Substitutions in a nanobody designed against an FKBP-type domain of bovine FKBP9

The target was an FKBP-type domain of FKBP9, a peptidyl-prolyl cis-trans isomerase from Bos taurus. The site considered here spanned the face of a β-sheet, the adjoining loops and a short helical segment, and offered a mixture of aromatic, aliphatic and charged side chains. All structures and changes in binding described here are computational predictions, not experimental observations.

Target sequence: GDFLRYHYNGTLLDGTFFDSSYSRNRTFDTYIGQGYVIPGIDEGLLGVCIGEKRRIVVPPHLGYGEEGRGNIPGSAVLVFDIHVIDFH

Starting nanobody sequence: QVKLQESGGGLVQPGGSLRLSCASSVPIYDDYFMGWYRQAPGKQRELVAGISGLFFINYADSVKGRFTISRDDAKNTVFLQMNSLTTEDTAVYYCNAVRLYGESGGKYWGQGTQVTVSS

Backbone model:
């Protein structure tokens, strides 16, 4: 899998914020397709290009399921707005 | 660089429990994916459980419901609680860290700790 640098904003379907790389003032840099992130993101980042802005809508079974996690409720649809900065 | 030290392995009877620890020389927080992998004789190394500070926890299907990964950021330590062990869980267990920032994406491994499940 490629090593990707990207920014993201994570919101629930209603727009409620739960996470962002912008809040940390640095990109999220990791290998894609290796299970280091939720399956919906691993799948949704396939085929991205440098500079691309992509919206990934993650159904619960590819995210945090019926149980949720932290401030993400169970059975949540997640929306990630991704801005790809670079490949390594 | 990141140094990882596993502990907590040993010999245990089927149905028993063990708790593995992995001490990191650096803070973990949201900066690293931390994983437990295992390798049984003659088999490929496989991911058992992984955690990152971005709400990501993954488990291999074979351990779901029996194993729990957790971390103590104040102690720079990741744990694997292993319950209801079977002989098929016998393996060397390795701690892994993958940096989630910077351009290199560094990957670091511990030396491993042996877990043996035998009656």
């Amino acid at each position: 899998g490629d090593f990707l640098r990207y920014h993201y904003n994570g919101t629930l379907l209603d727009g409620t914020f739960f996470d962002s790389s912008y809040s940390r003032n640095r990109t999220f840099d990791t290998y894609i397709g290796q299970g280091y992130v939720i399956p919906g993101i691993d799948e949704g980042l396939l085929g991205v290009c440098i500079g691309e802005k992509r919206r990934i809508v993650v159904p619960p079974h590819l995210g945090y399921g019926e149980e949720g996690r932290g401030n993400i409720p169970g059975s949540a649809v997640l929306v990630f707005d991704i801005h790809v900065i670079d490949f390594h | 660089q990141v140094k990882l030290q596993e502990s907590g392995g040993g010999l245990v009877q089927p149905g028993g429990s063990l708790r593995l620890s992995c001490a990191s020389s650096v803070p973990i927080y949201d900066d690293y994916f931390m994983g437990w992998y295992r390798q049984a004789p003659g088999k490929q190394r496989e991911l058992v459980a992984g955690i990152s500070g971005l709400f990501f926890i993954n488990y291999a299907d074979s351990v779901k419901g029996r194993f729990t990964i957790s971390r103590d950021d104040a102690k720079n330590t990741v744990f694997l609680q292993m319950n209801s062990l079977t002989t098929e869980d016998t393996a060397v267990y390795y701690c892994n860290a993958v940096r989630l920032y910077g351009e290199s994406g560094g990957k670091y491994w511990g030396q491993g700790t042996q877990v043996t499940v035998s009656s």

Residues were numbered sequentially along each chain, without an antibody numbering scheme. All substitutions were in the nanobody, and each variant was compared with its parent, the best design up to that point. The starting design could not be placed on the target with confidence.

The first variant, Phe33Tyr, added a hydroxyl to a CDR1 ring that had no assignable contacts. It was computed to be unfavorable. The binding mode remained uncertain, leaving no structural basis for an explanation.

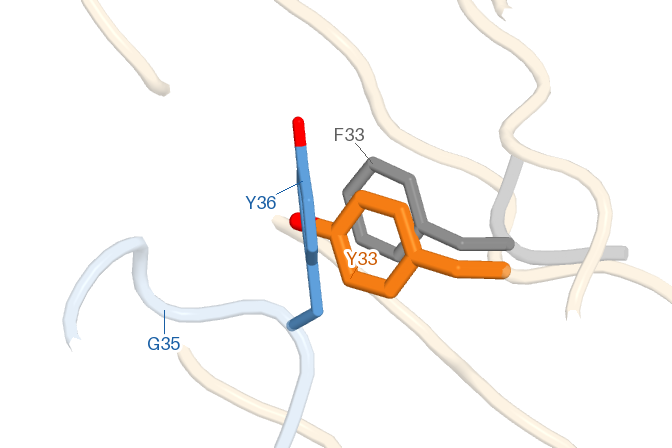
Phe33Tyr near target Gly35 and Tyr36, with the old side chain in gray, the new one in orange and target residues in blue. In every panel, a dashed line is a polar contact in that particular model; the discussion ignores those that don't recur across predictions.

Phe56Ile/Tyr101Ala replaced aromatic residues in CDR2 and CDR3 of the same unplaced parent with smaller aliphatic ones. The pair was computed to be unfavorable. No reliable pose emerged, and the effects of the two substitutions could not be separated.

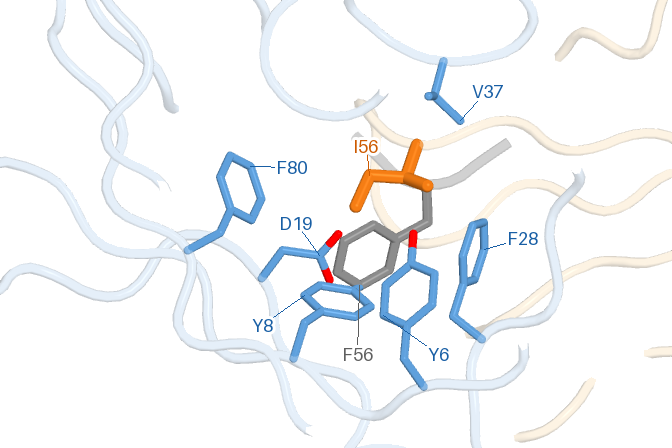
Phe56Ile, with the old binder laid onto the new pose, near target Tyr8, Phe28, Val37 and Phe80.

Glu103Tyr exchanged a CDR3 carboxylate, also without defined contacts, for an aromatic ring. This substitution was computed to be strongly favorable, and the variant became the parent. The nanobody now adopted a defined pose, with Tyr103 lying against target Phe3, Arg5, Asp86, Phe87 and His88. It formed hydrogen bonds with His88 and the main chain of Phe87, while its own backbone bonded to target Asp29. Tyrosine probably suited this partly polar sheet surface by combining a broad ring with a hydroxyl, whereas glutamate would have covered less and brought a negative charge near Asp86.

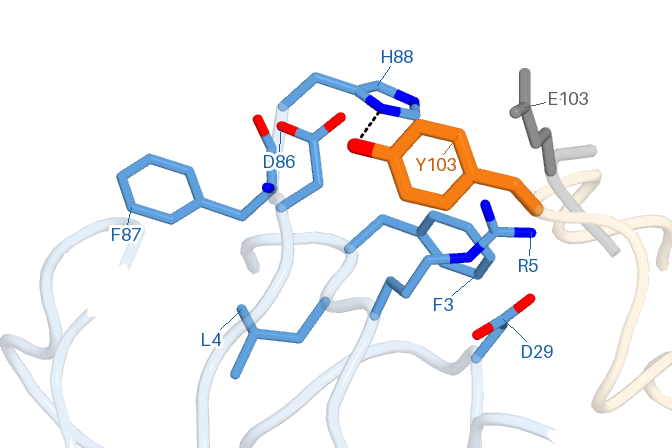
Glu103Tyr with target Phe3, Arg5, Asp29, Asp86, Phe87 and His88.

Phe55Glu altered a CDR2 residue that rested on target Phe18, Asp19, Asn71 and Ile72 and made a backbone hydrogen bond to Tyr64. The computed effect was strongly unfavorable, and the defined pose was lost. In this parent, glutamate may have been a poor fit because it removed hydrophobic packing and introduced an acid beside target Asp19.

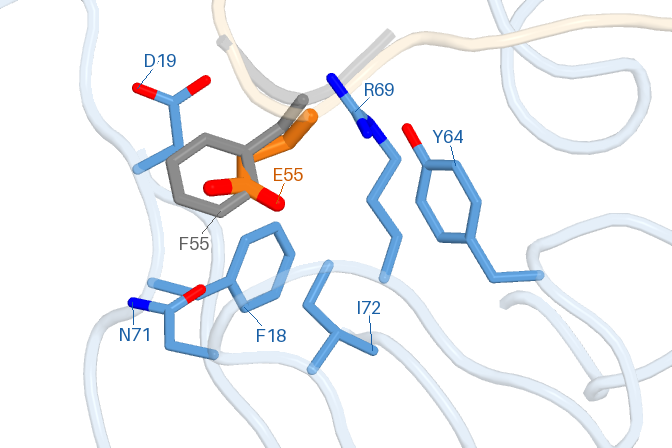
Phe55Glu with target Phe18, Asp19, Tyr64, Arg69, Asn71 and Ile72.

Tyr103His/Lys107Ile changed both the ring on the target's Phe3, Arg5 and His88 patch and a CDR3 lysine that lay along target Tyr31 and hydrogen-bonded to Gln34. Together these were computed to be highly unfavorable. The complex could no longer be modelled reliably. Histidine might not have reached the partners of the tyrosine hydroxyl, and isoleucine cannot form a side-chain hydrogen bond, but neither substitution was isolated.

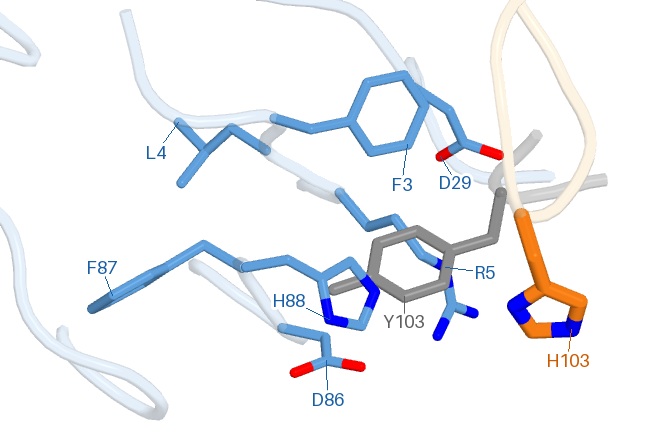
Tyr103His with target Phe3, Arg5, Asp86, Phe87 and His88.

Phe56Tyr modified a CDR2 ring seated among target Tyr8, Phe28, Val37, Ile41 and Phe80, with its backbone bonded to Tyr64. The change was computed to be unfavorable. Tyr56 lay instead against target Tyr36, Val37 and Ile38, and packing was lost between nanobody Asp30, Leu47 and Phe55 and target Arg24, Gly35 and Phe18, respectively. The hydrophobic pocket seemingly did not accommodate a hydroxyl at this position, shifting the loop.

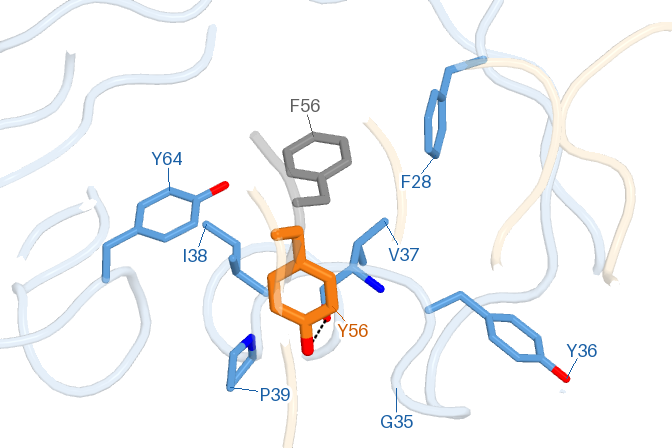
Phe56Tyr with target Phe28, Tyr36, Val37, Ile38 and Tyr64.

Gly53Tyr introduced a large side chain at a CDR2 position that only grazed target Arg69. It was computed to be favorable and was carried forward. Tyr53 packed against target Tyr8 and Phe28, previously contacted by nanobody Phe56. The loop rearranged so that Leu54, Phe55 and Phe56 gained contacts with target Asp19, Arg69 and Ile38, respectively. Nanobody Asp30 lost its contacts with target Arg24 and Arg26, and Leu47 left target Gly35. The likely benefit was that one ring now occupied the aromatic pocket while another covered the neighboring hydrophobic surface.

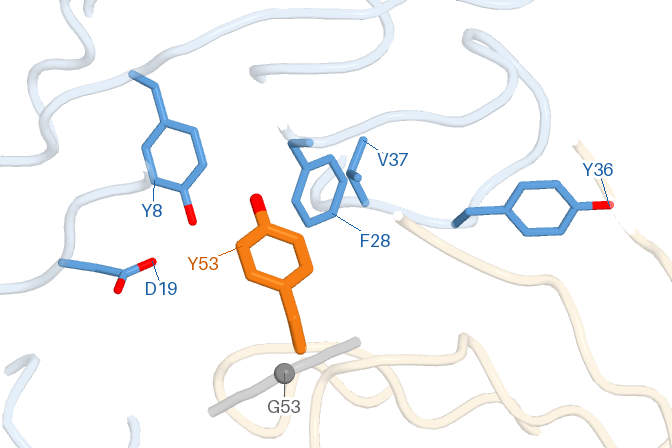
Gly53Tyr with target Tyr8, Asp19, Phe28, Tyr36 and Val37.

Gly105Phe placed a ring at a CDR3 glycine whose backbone hydrogen-bonded to target Tyr31. The result was computed to be strongly unfavorable, with no dependable pose remaining. A bulky residue here plausibly disturbed the close approach of the loop to the target.

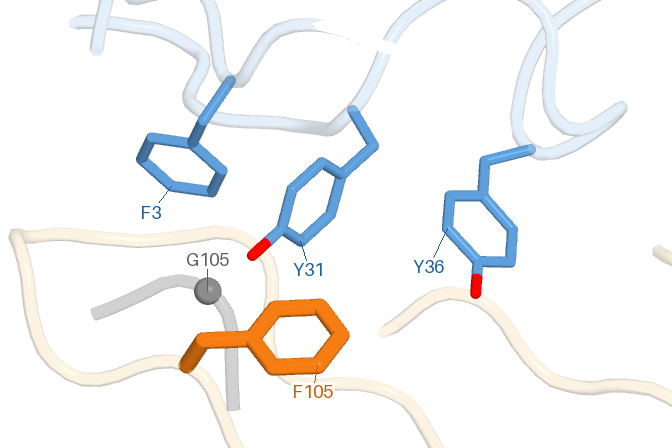
Gly105Phe with target Phe3, Tyr31 and Tyr36.

Leu54Ile moved the branch point of a CDR2 side chain in contact with target Phe18 and Asp19. This too was computed to be strongly unfavorable, and the binding mode became uncertain. Branching next to the backbone may have restricted the loop conformation, although the contacts alone did not account for so large an effect.

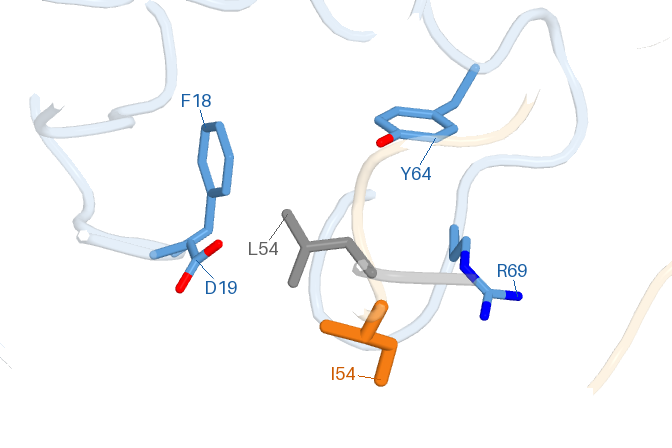
Leu54Ile with target Phe18, Asp19, Tyr64 and Arg69.

Arg99Lys retained the positive charge of a CDR3 residue in marginal contact with target Asp29 and Thr30. The exchange was computed to be unfavorable. Lys99 made the same faint contacts, so the interface offered no explanation.

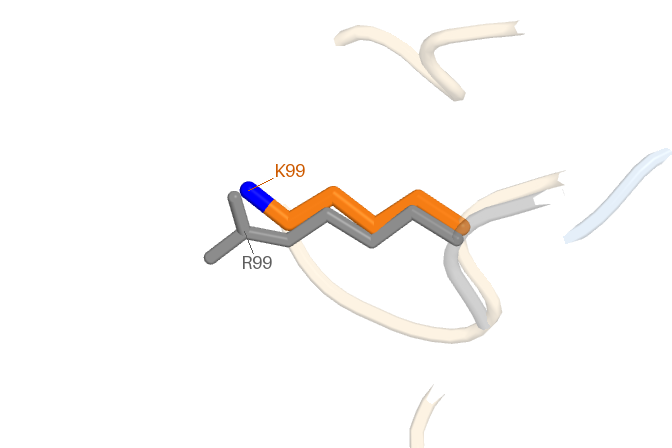
Arg99Lys, with no target residue close enough to be drawn.

Phe56Met put a flexible chain in place of the ring that now covered target Val37, Ile38, Pro39 and Tyr64. A large unfavorable effect was computed, and the nanobody could not be positioned with confidence. Hydrophobicity alone appeared insufficient at this surface, which probably called for a flat, rigid side chain.

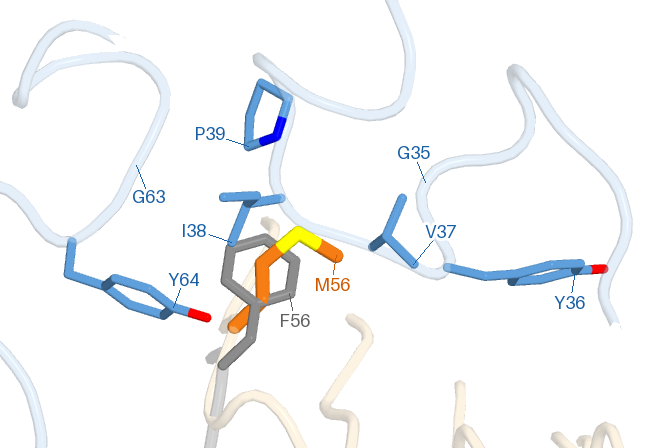
Phe56Met with target Val37, Ile38, Pro39 and Tyr64.

Phe55Glu/Gly105Phe combined two earlier substitutions. In the current parent, Phe55 packed against target Arg69 and bonded to it through its backbone, while Gly105 bonded to target Tyr31. The combination was computed to be strongly unfavorable. Glu55 formed a salt bridge with Arg69 and Phe105 contacted target Phe3 and Tyr31, but the backbone bonds at both positions were absent and nanobody Lys107 no longer packed on Tyr31. Since Gly105Phe alone had been strongly unfavorable in this parent, it could have accounted for the result.

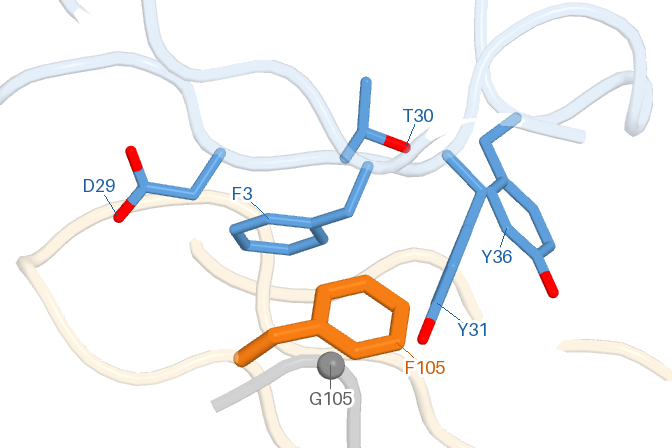
Gly105Phe with target Phe3, Asp29, Thr30, Tyr31 and Tyr36.

Gly102Phe enlarged a CDR3 residue whose backbone hydrogen-bonded to target Asp29. It was computed to be highly unfavorable and left no trustworthy pose. The loop ran close to the target strand here, and may have needed the small size or conformational freedom of glycine.

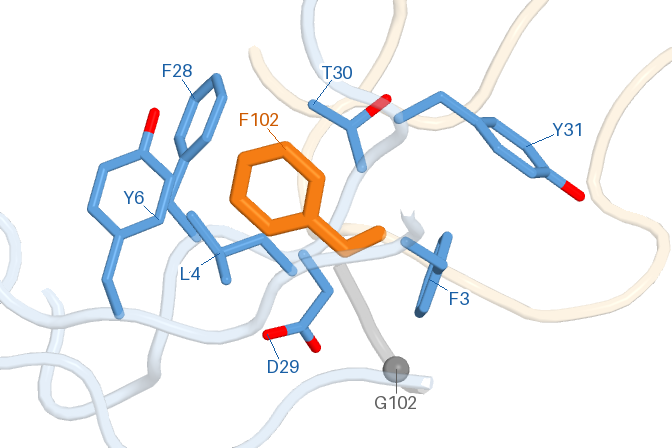
Gly102Phe, with the variant laid onto the earlier design's pose, near target Phe3, Phe28, Asp29, Thr30 and Tyr31.

Phe55Glu/Phe56Trp changed the adjacent CDR2 rings that lay on target Arg69 and on target Val37, Ile38, Pro39 and Tyr64, respectively. This pair was computed to be favorable and gave the new parent. Glu55 packed against Arg69 and formed a salt bridge with it, and Trp56 covered the same residues as phenylalanine had. The backbone bonds from nanobody Tyr103 to target Asp29 and from Gly105 to target Tyr31 were lost. Charge pairing and the broader indole may both have helped, but their contributions were not separated. The contrast with Phe55Glu alone might reflect the loop rearrangement after Gly53Tyr, which had moved position 55 from target Asp19 toward Arg69.

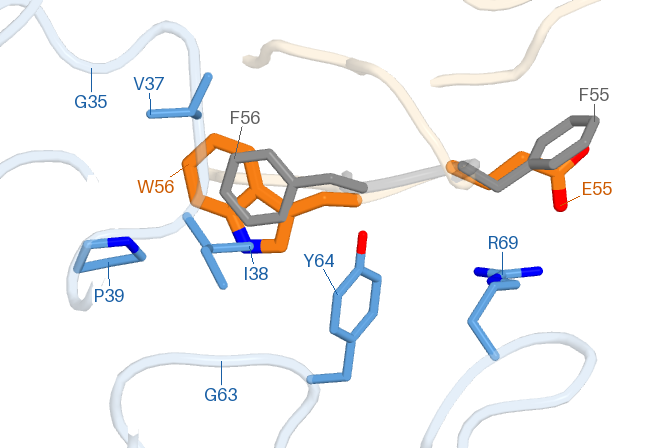
Phe55Glu/Phe56Trp with target Val37, Ile38, Pro39, Tyr64 and Arg69.

Gly105Phe was then made in this parent, where the glycine only brushed target Phe3 and Tyr31. It was again computed to be unfavorable. Phe105 packed on Tyr31, but nanobody Lys107 lost its contacts with target Tyr31 and Gln34, and nanobody Tyr101 lost its main-chain pairing with target Asp29. The ring apparently gained its contact by displacing the surrounding loop.

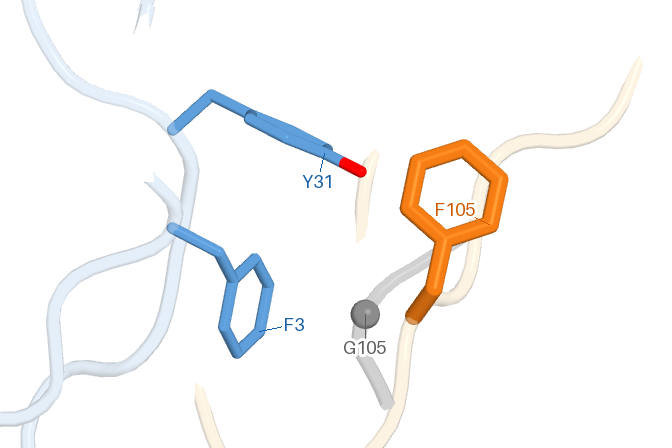
Gly105Phe with target Phe3 and Tyr31.

Ser104Asp added a charge at a CDR3 position on the fringe of target Phe3 and Tyr31. The substitution was computed to be essentially neutral and was not retained. Asp104 stayed peripheral, only skimming Tyr31, which probably explained the tolerance. New hydrogen bonds from the nanobody Gly105 backbone to target Tyr31 and from Lys107 to target Tyr36 brought no clear predicted gain.

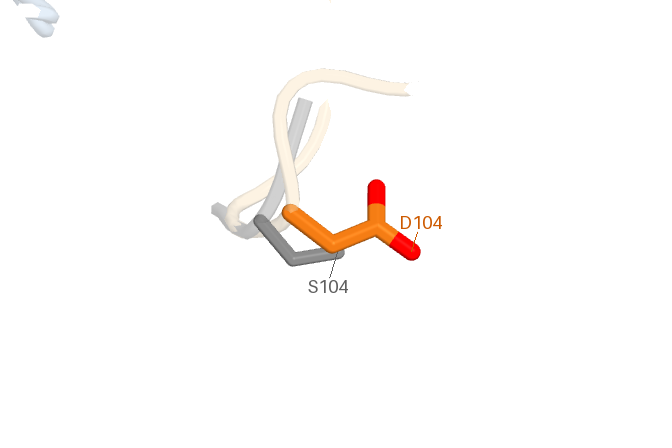
Ser104Asp, with no target residue near enough to be shown.

Gly102Arg/Lys107Ile replaced the glycine bonded to target Asp29 and the lysine that packed on target Tyr31 and Tyr36 and bonded to Gln34. The two together were computed to be unfavorable. Arg102 kept the backbone bond but formed no salt bridge, while Ile107 retained only the Tyr31 contact. Loss of the lysine's reach and polar tip was a plausible cause, although a cost from replacing the glycine could not be excluded.

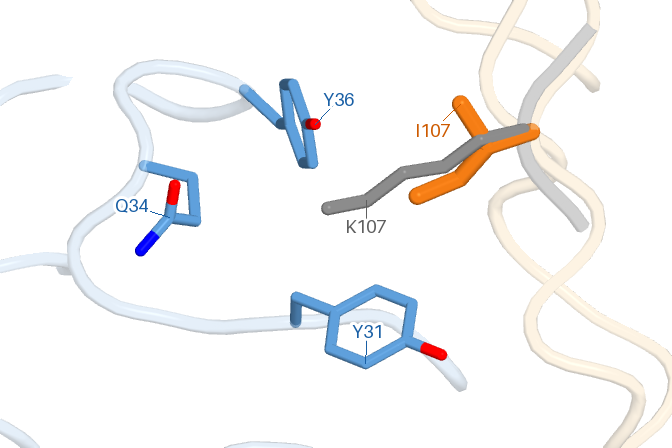
Lys107Ile with target Tyr31, Gln34 and Tyr36.

The best design overall was Gly53Tyr/Phe55Glu/Phe56Trp/Glu103Tyr. Its predicted binding was far more favorable than that of the starting nanobody, although the modelled interface was of only moderate confidence.

Final nanobody sequence: QVKLQESGGGLVQPGGSLRLSCASSVPIYDDYFMGWYRQAPGKQRELVAGISYLEWINYADSVKGRFTISRDDAKNTVFLQMNSLTTEDTAVYYCNAVRLYGYSGGKYWGQGTQVTVSS

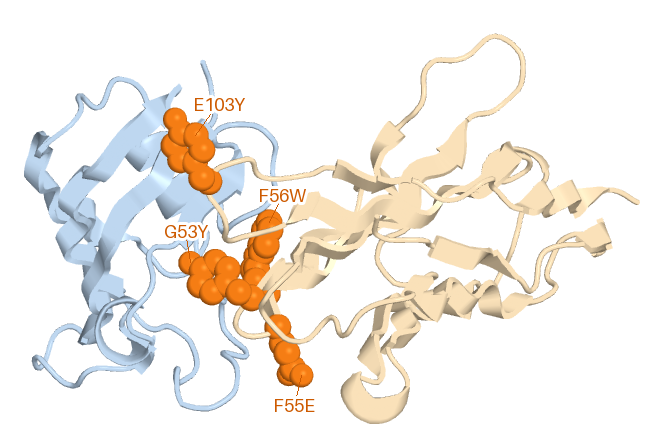
The whole final complex, with the target in pale blue, the nanobody in pale orange and the side chains that differ from the start as orange spheres.

Taken together, the predictions favored aromatic anchors in both CDR2 and CDR3. In CDR2 these were Tyr53, against target Phe28, and a large ring at position 56 over target Val37, Ile38, Pro39 and Tyr64. Leucine was preferred at position 54, beside target Asp19, and glutamate at position 55 was favored only together with Trp56, where it paired with target Arg69. In CDR3, Tyr103, whose introduction gave the largest predicted gain, lay on target Arg5 and His88, while the backbone of residues 99 to 102 hydrogen-bonded along target Asp29 and Thr30. The long, polar Lys107 spanned target Tyr31, Gln34 and Tyr36. CDR1 supported the interface through a salt bridge from Asp31 to target Arg26 and the packing of Phe33 on target Tyr36. The predictions argued against bulky replacements for nanobody Gly102 and Gly105, against methionine or tyrosine at position 56, and against assuming that conservative exchanges such as Leu54Ile or Arg99Lys would be harmless.